The target is a bacterial YgiT-type zinc finger domain-containing protein.

Target sequence: MKCHNCGGSFEQITTDLPFKTGPHSIIIIKELPVLQCGNCSEFLLEDAVMEKVDAIIAGTGKTVEVEILRYAA

Starting nanobody, numbered sequentially along the chain: QVQLVESGGGMVQPGGSLRLSCAASGFTFSDFTMSWVRRAPGKGPEWVSTINDDGDRTSYADSVKGRFTISRDNAKNTLYLQMNSLKPEDTALYYCTARLLELRGGIIYYYNYWGQGTQVTVSS

A model of the two together, with the target as the first chain:
């Protein structure tokens, strides 16, 4: 897959990423499969991954300020 | 001020067609991935379709493949859903959603906006 930003190649990696979901809210999702461009560090999550991320974030309470969750859990 | 305003819903007989629109304002529309999500009576939200920021990649739930077409016009800040061959099972409140991920300083800023929905009712 070609990077939309710079034309470089994406490589699939697994990493922990912090998602800032509001002014007072951060959700860290562990072991997240992402595509990262080796040239410009742009990254993408595939549609199926993003749907699960959306579901994980939606499953947290609105008052949660910090939470650490596993993608595969 | 972020707004997503859906329109184009209504009542239609089985086999009919509707085209939903979602007008966006208050954010850079062309940066966002757009989706349609529907909620049928007595059920939780169901993902329908997603289109990427420049419109060259689309995806659909199995229940709507071949019948629904998602599209966007970035010059008009508008998302569309063409719904053909409608079935009673498609009856739902249809929401437009916008999602953006921005990486800044090692943190992913997650933006997810929802409209108020437009009702689609398919009945005889």

All structures and binding outcomes here are computed predictions, not measurements.

## Candidate 1: Y110K

Y110, in the binder's CDR3 loop, touches target F19, T21 and I57, hydrogen-bonds to D54 and pairs backbones with K20. The predicted verdict on Y110K is destabilizing, so the starting design remains the template. The candidate has no reliable pose, suggesting that a positive charge near target D54 cannot replace the ring.

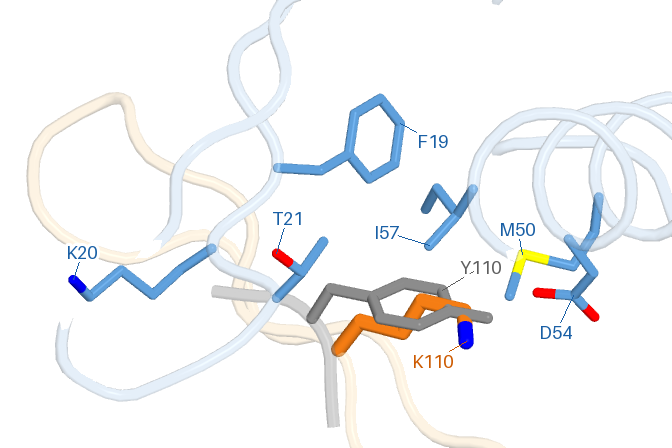
Y110K near target F19, D54 and I57, with the old side chain gray, the new one orange and target residues blue. Dashes in these pictures mark polar contacts in a single prediction; the discussion ignores those that don't recur across predictions.

## Candidate 2: L101I

L101 in CDR3 rests against target M50. For predicted binding, L101I is beneficial, and it enters the template. Isoleucine still touches M50, while binder R57 gains a salt bridge to target D47 and binder I108 loses target F43. The local contacts do not explain the gain.

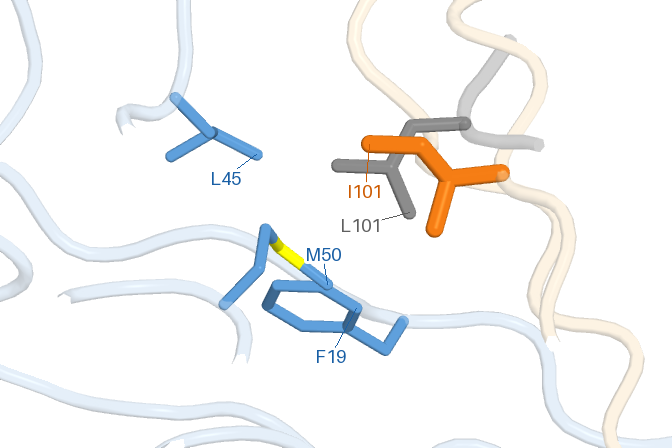
L101I beside target F19, L45 and M50.

## Candidate 3: S59T and Y110H

S59 in CDR2 now hydrogen-bonds to target E51, and binder Y110 retains its contacts around target D54. Introduced into the template, S59T and Y110H produce a large loss in predicted binding. No dependable pose emerges, and the two effects cannot be separated.

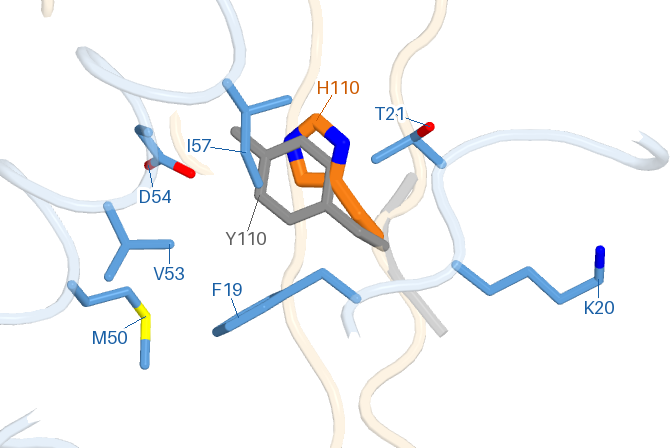
Y110H among target F19, T21, D54 and I57.

## Candidate 4: L100H and L103F

In CDR3, L100 makes no lasting target contact, while L103 touches target F43. When L100H and L103F are modeled, the complex is stabilized, and both are kept. H100 also lacks a steady partner, F103 stays against F43, and binder W47 loses target E51. Pairing two aromatic rings may help, but neither change is tested alone.

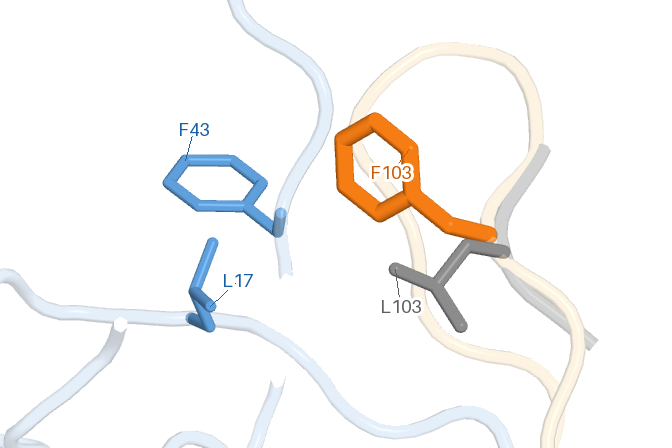
L103F beside target L17 and F43.

## Candidate 5: R99S

R99 in CDR3 lies against target M50 and D54, forming a salt bridge with the latter. The R99S candidate is computed to be strongly detrimental and cannot be placed reliably. Serine is short and uncharged, so it probably gives up both the packing and the charge pairing.

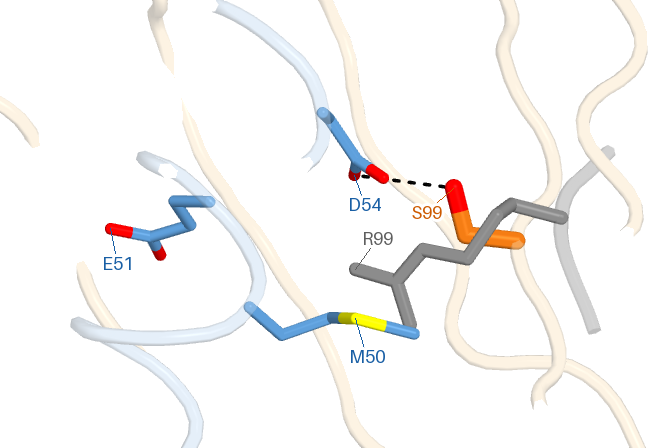
R99S near target M50, E51 and D54.

## Candidate 6: G106Y

G106 in CDR3 only grazes target P18. Think of G106Y as an upgrade to predicted binding, and it joins the template. Tyrosine reaches target L17 and F43, while binder I107 gains contact with P18. The ring plausibly covers a hydrophobic patch that glycine leaves open.

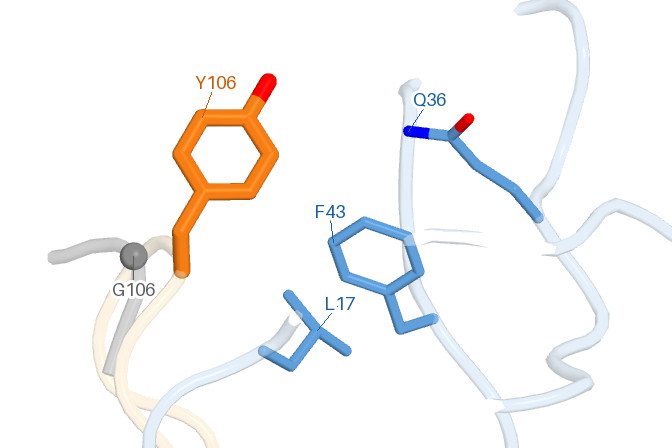
G106Y beside target L17, Q36 and F43.

## Candidate 7: Y106G and Y110P

Binder Y106 covers target L17 and F43, while binder Y110 hydrogen-bonds to target K20 and D54. The modeled verdict on Y106G with Y110P is strongly destabilizing, with no trustworthy pose. Y106G alone would just restore the previous template, which implicates proline. It lacks both the ring and a backbone amide hydrogen for strand pairing.

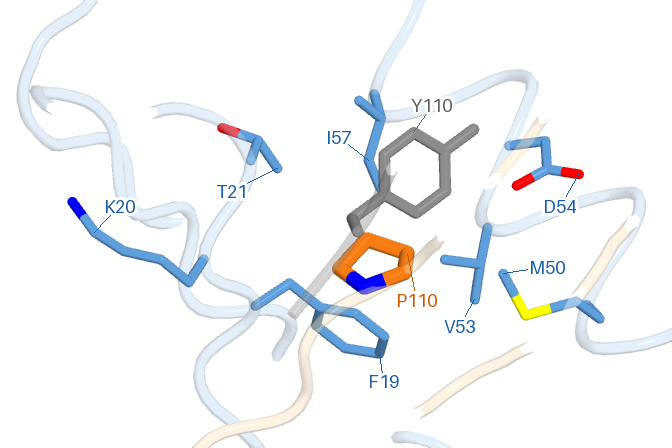
Y110P among target F19, K20, T21 and D54.

## Candidate 8: I101R

Binder I101 sits against target M50. For predicted binding, I101R is severely detrimental. No convincing complex results, perhaps because a long, charged side chain is costly to bury beside a nonpolar methionine.

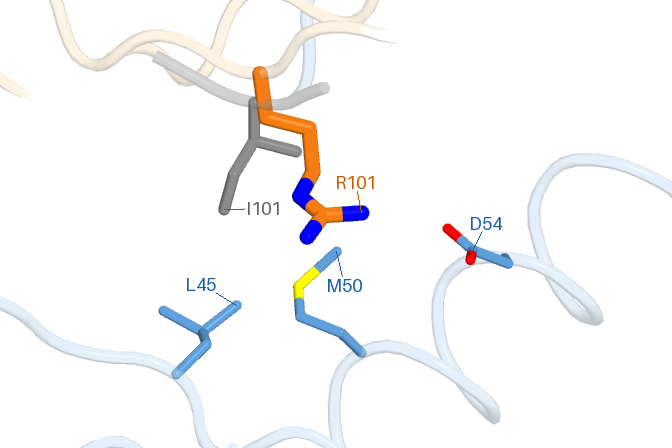
I101R near target L45, M50 and D54.

## Candidate 9: I101A

The same isoleucine, touching target M50, is now shortened. Introduced into the template, I101A produces essentially no net change in predicted binding, so I101 stays. Alanine still reaches M50, binder F103 adds target L17 and L44, and binder Y110 adds M50. These neighbors may compensate for the missing bulk.

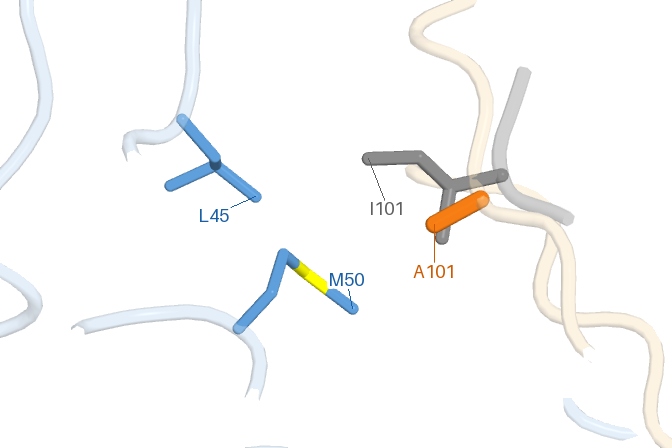
I101A beside target L45 and M50.

## Candidate 10: S59Y

Binder S59 offers a hydrogen bond to target E51. When S59Y is modeled, the complex is about as stable as before, and serine stays. Tyrosine instead leans on target D47 and hydrogen-bonds to it, apparently an even trade between acidic partners.

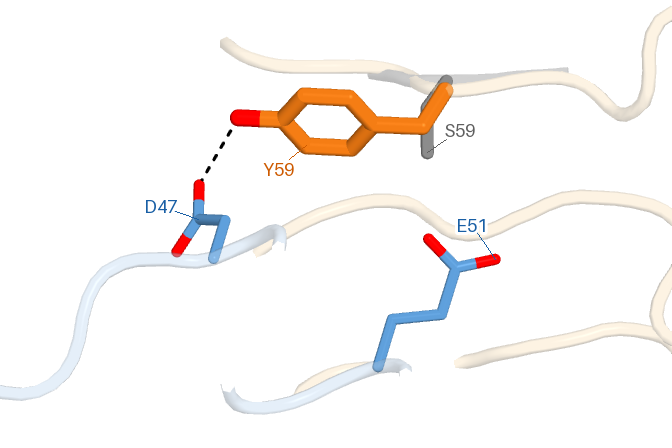
S59Y near target D47 and E51.

## Candidate 11: S59T and R99I

Binder S59 bonds to target E51, while binder R99 contacts target M50 and D54. The candidate combining S59T and R99I is computed to be strongly detrimental, and its placement is uncertain. Losing the salt bridge would fit the R99S result, although threonine may contribute.

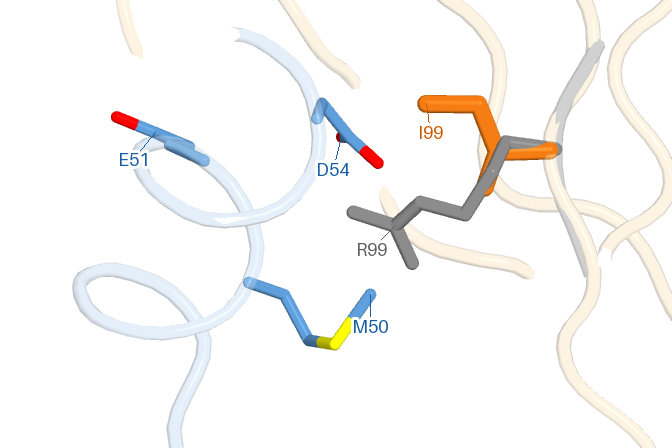
R99I laid onto the template's pose, near target M50, E51 and D54.

## Candidate 12: R99A and Y106R

Binder R99 pairs with target D54, and binder Y106 lies over target L17 and F43. Think of R99A with Y106R as a major downgrade to predicted binding. No reliable pose remains. One change removes a charge partner and the other brings charge to a hydrophobic patch, so either could be responsible.

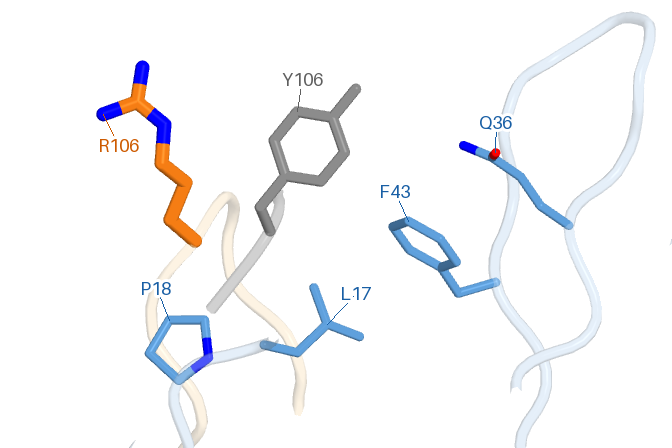
Y106R laid onto the template's pose, near target L17, P18 and F43.

## Candidate 13: Y110A

Binder Y110 spans target F19, T21, D54 and I57. The predicted verdict on Y110A is strongly destabilizing, and the binder finds no clear position. Alanine could in principle keep the backbone bond to target K20, so the loss points to the tyrosine side chain itself.

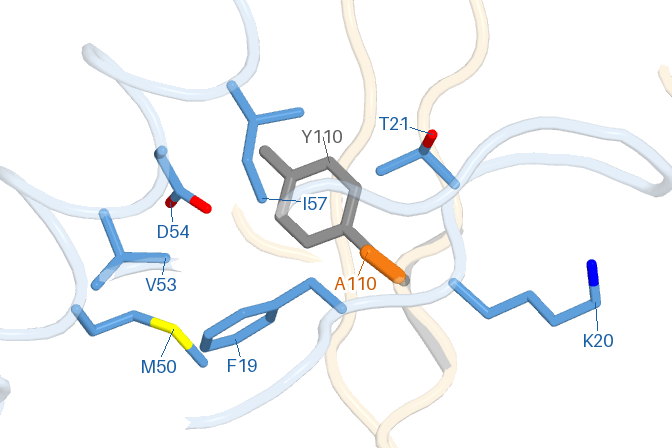
Y110A among target F19, T21, D54 and I57.

## Candidate 14: I108F

I108 in CDR3 touches target L17 and F19 and makes backbone hydrogen bonds with P18 and K20. For modeled binding, I108F is detrimental. Phenylalanine keeps these contacts and adds target L45, but binder F103 loses L45 and binder Y110 trades F19 for M50. The larger ring may disturb its neighbors' packing.

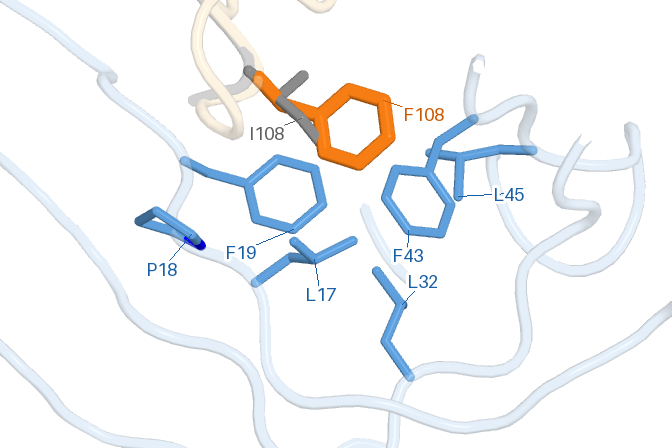
I108F beside target L17, F19 and L45.

## Candidate 15: Y110R

Binder Y110 combines broad packing with a hydrogen bond to target D54. Introduced into the template, Y110R produces a loss in predicted binding. Arginine keeps target K20 and I57 and forms a salt bridge with D54, but loses F19 and T21. As with lysine, charge seems an incomplete substitute for the ring.

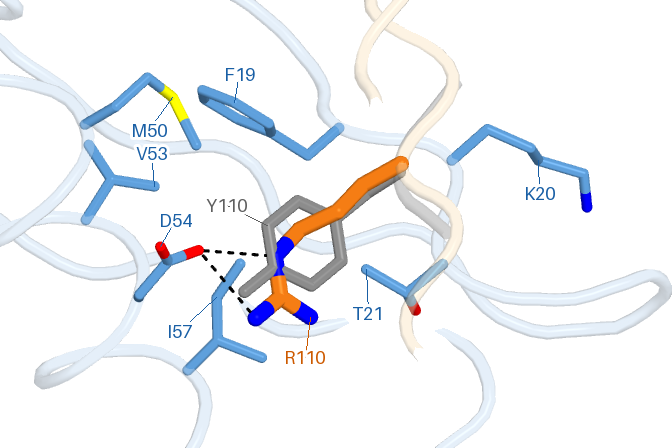
Y110R among target F19, K20, D54 and I57.

## Candidate 16: I108Y

Binder I108 nestles against target L17 and F19. When I108Y is modeled, the complex is greatly destabilized and has no dependable pose. Tyrosine fares worse than phenylalanine, possibly because it adds a polar hydroxyl to an already crowded, nonpolar site.

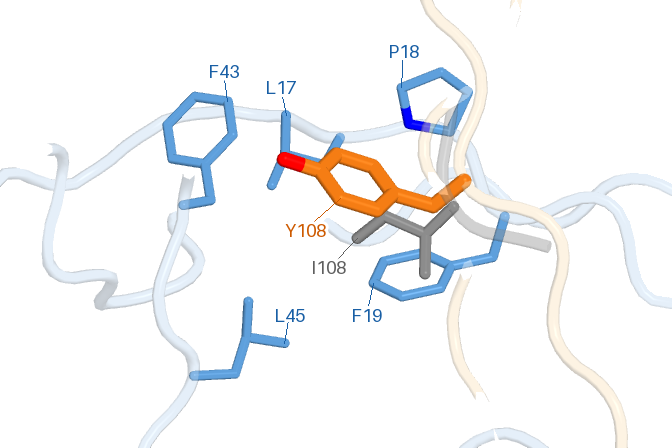
I108Y beside target L17, F19, F43 and L45.

## Candidate 17: R57Y

R57 in CDR2 forms a salt bridge with target D47. The R57Y candidate is computed to be beneficial and becomes the template. Tyrosine lies against target D47 and A48 and hydrogen-bonds to E51. Binder N52 now touches and hydrogen-bonds to D47, and framework W47 regains E51. This wider network seems to outweigh the salt bridge.

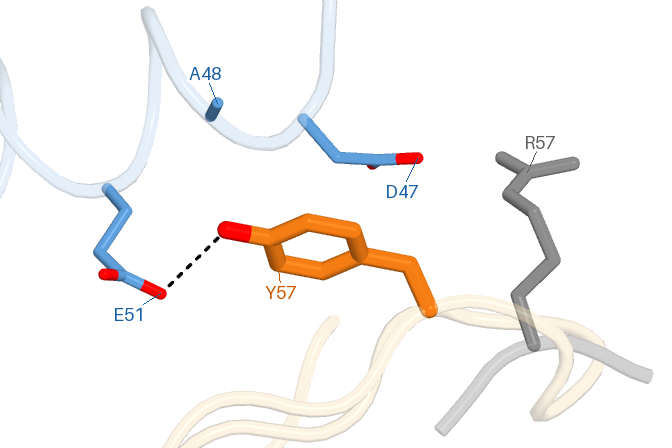
R57Y near target D47, A48 and E51.

## Candidate 18: N52D

N52 in CDR2 holds that hydrogen bond to target D47. Think of N52D as a downgrade to predicted binding. Aspartate puts a negative charge beside D47, and binder Y57 loses its bond to target E51. Repulsion and the missing hydrogen-bond donor are the likely causes.

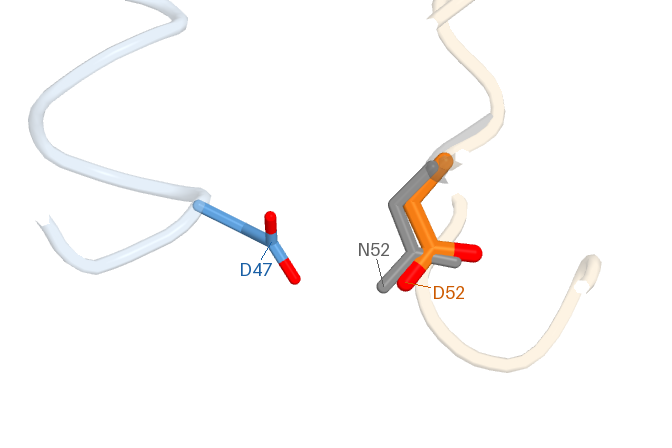
N52D beside target D47.

## Candidate 19: Y109D

Y109 in CDR3 rests on target K20. The predicted verdict on Y109D is neutral, so tyrosine stays. Aspartate hardly reaches K20, while binder Y110 recovers a contact with target F19 that lapsed with R57Y. The ring at 109 appears dispensable.

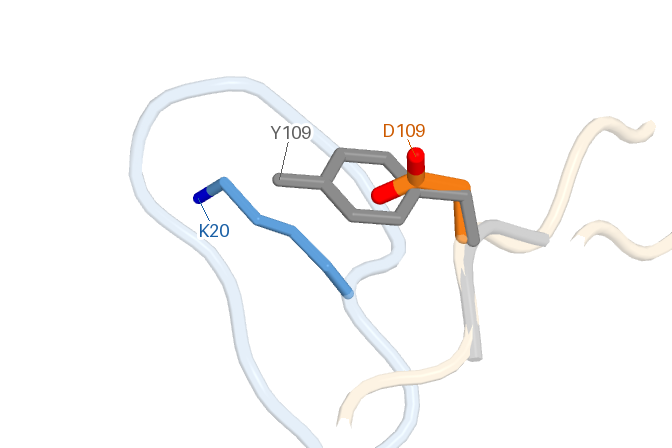
Y109D beside target K20.

## What the target wants

The best design is candidate 17, which carries R57Y, L100H, L101I, L103F and G106Y. It is predicted to bind far better than the start, with a confidently modeled interface.

Final sequence: QVQLVESGGGMVQPGGSLRLSCAASGFTFSDFTMSWVRRAPGKGPEWVSTINDDGDYTSYADSVKGRFTISRDNAKNTLYLQMNSLKPEDTALYYCTARHIEFRGYIIYYYNYWGQGTQVTVSS

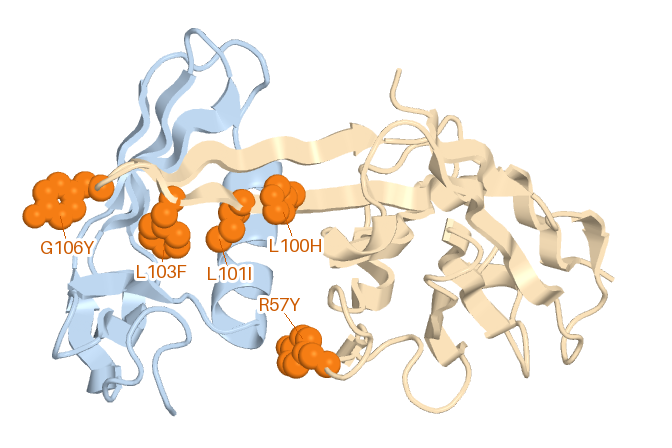
The final complex, with the target pale blue, the binder pale orange and side chains that differ from the start as orange spheres.

The predictions favor a CDR3 that pairs its backbone with target P18 and K20 through binder I108 and Y110. Position 108 prefers isoleucine to the larger rings tried. Position 110 prefers tyrosine, which both packs and hydrogen-bonds to target D54, and position 99 prefers arginine, which forms a salt bridge with the same aspartate.

Around this core, the models favor tyrosine at binder 106 over target F43. Phenylalanine at 103 suits that patch too, though its effect is not separated from L100H. Binder 101 accepts isoleucine or alanine against target M50. In CDR2, the neutral hydrogen-bond donors N52 and Y57 suit target D47 and E51, while binder 59 and 109 show some tolerance.

The predictions argue against replacing binder R99 or Y110, putting an aromatic ring at 108, placing arginine at 101, or bringing a negative charge to 52.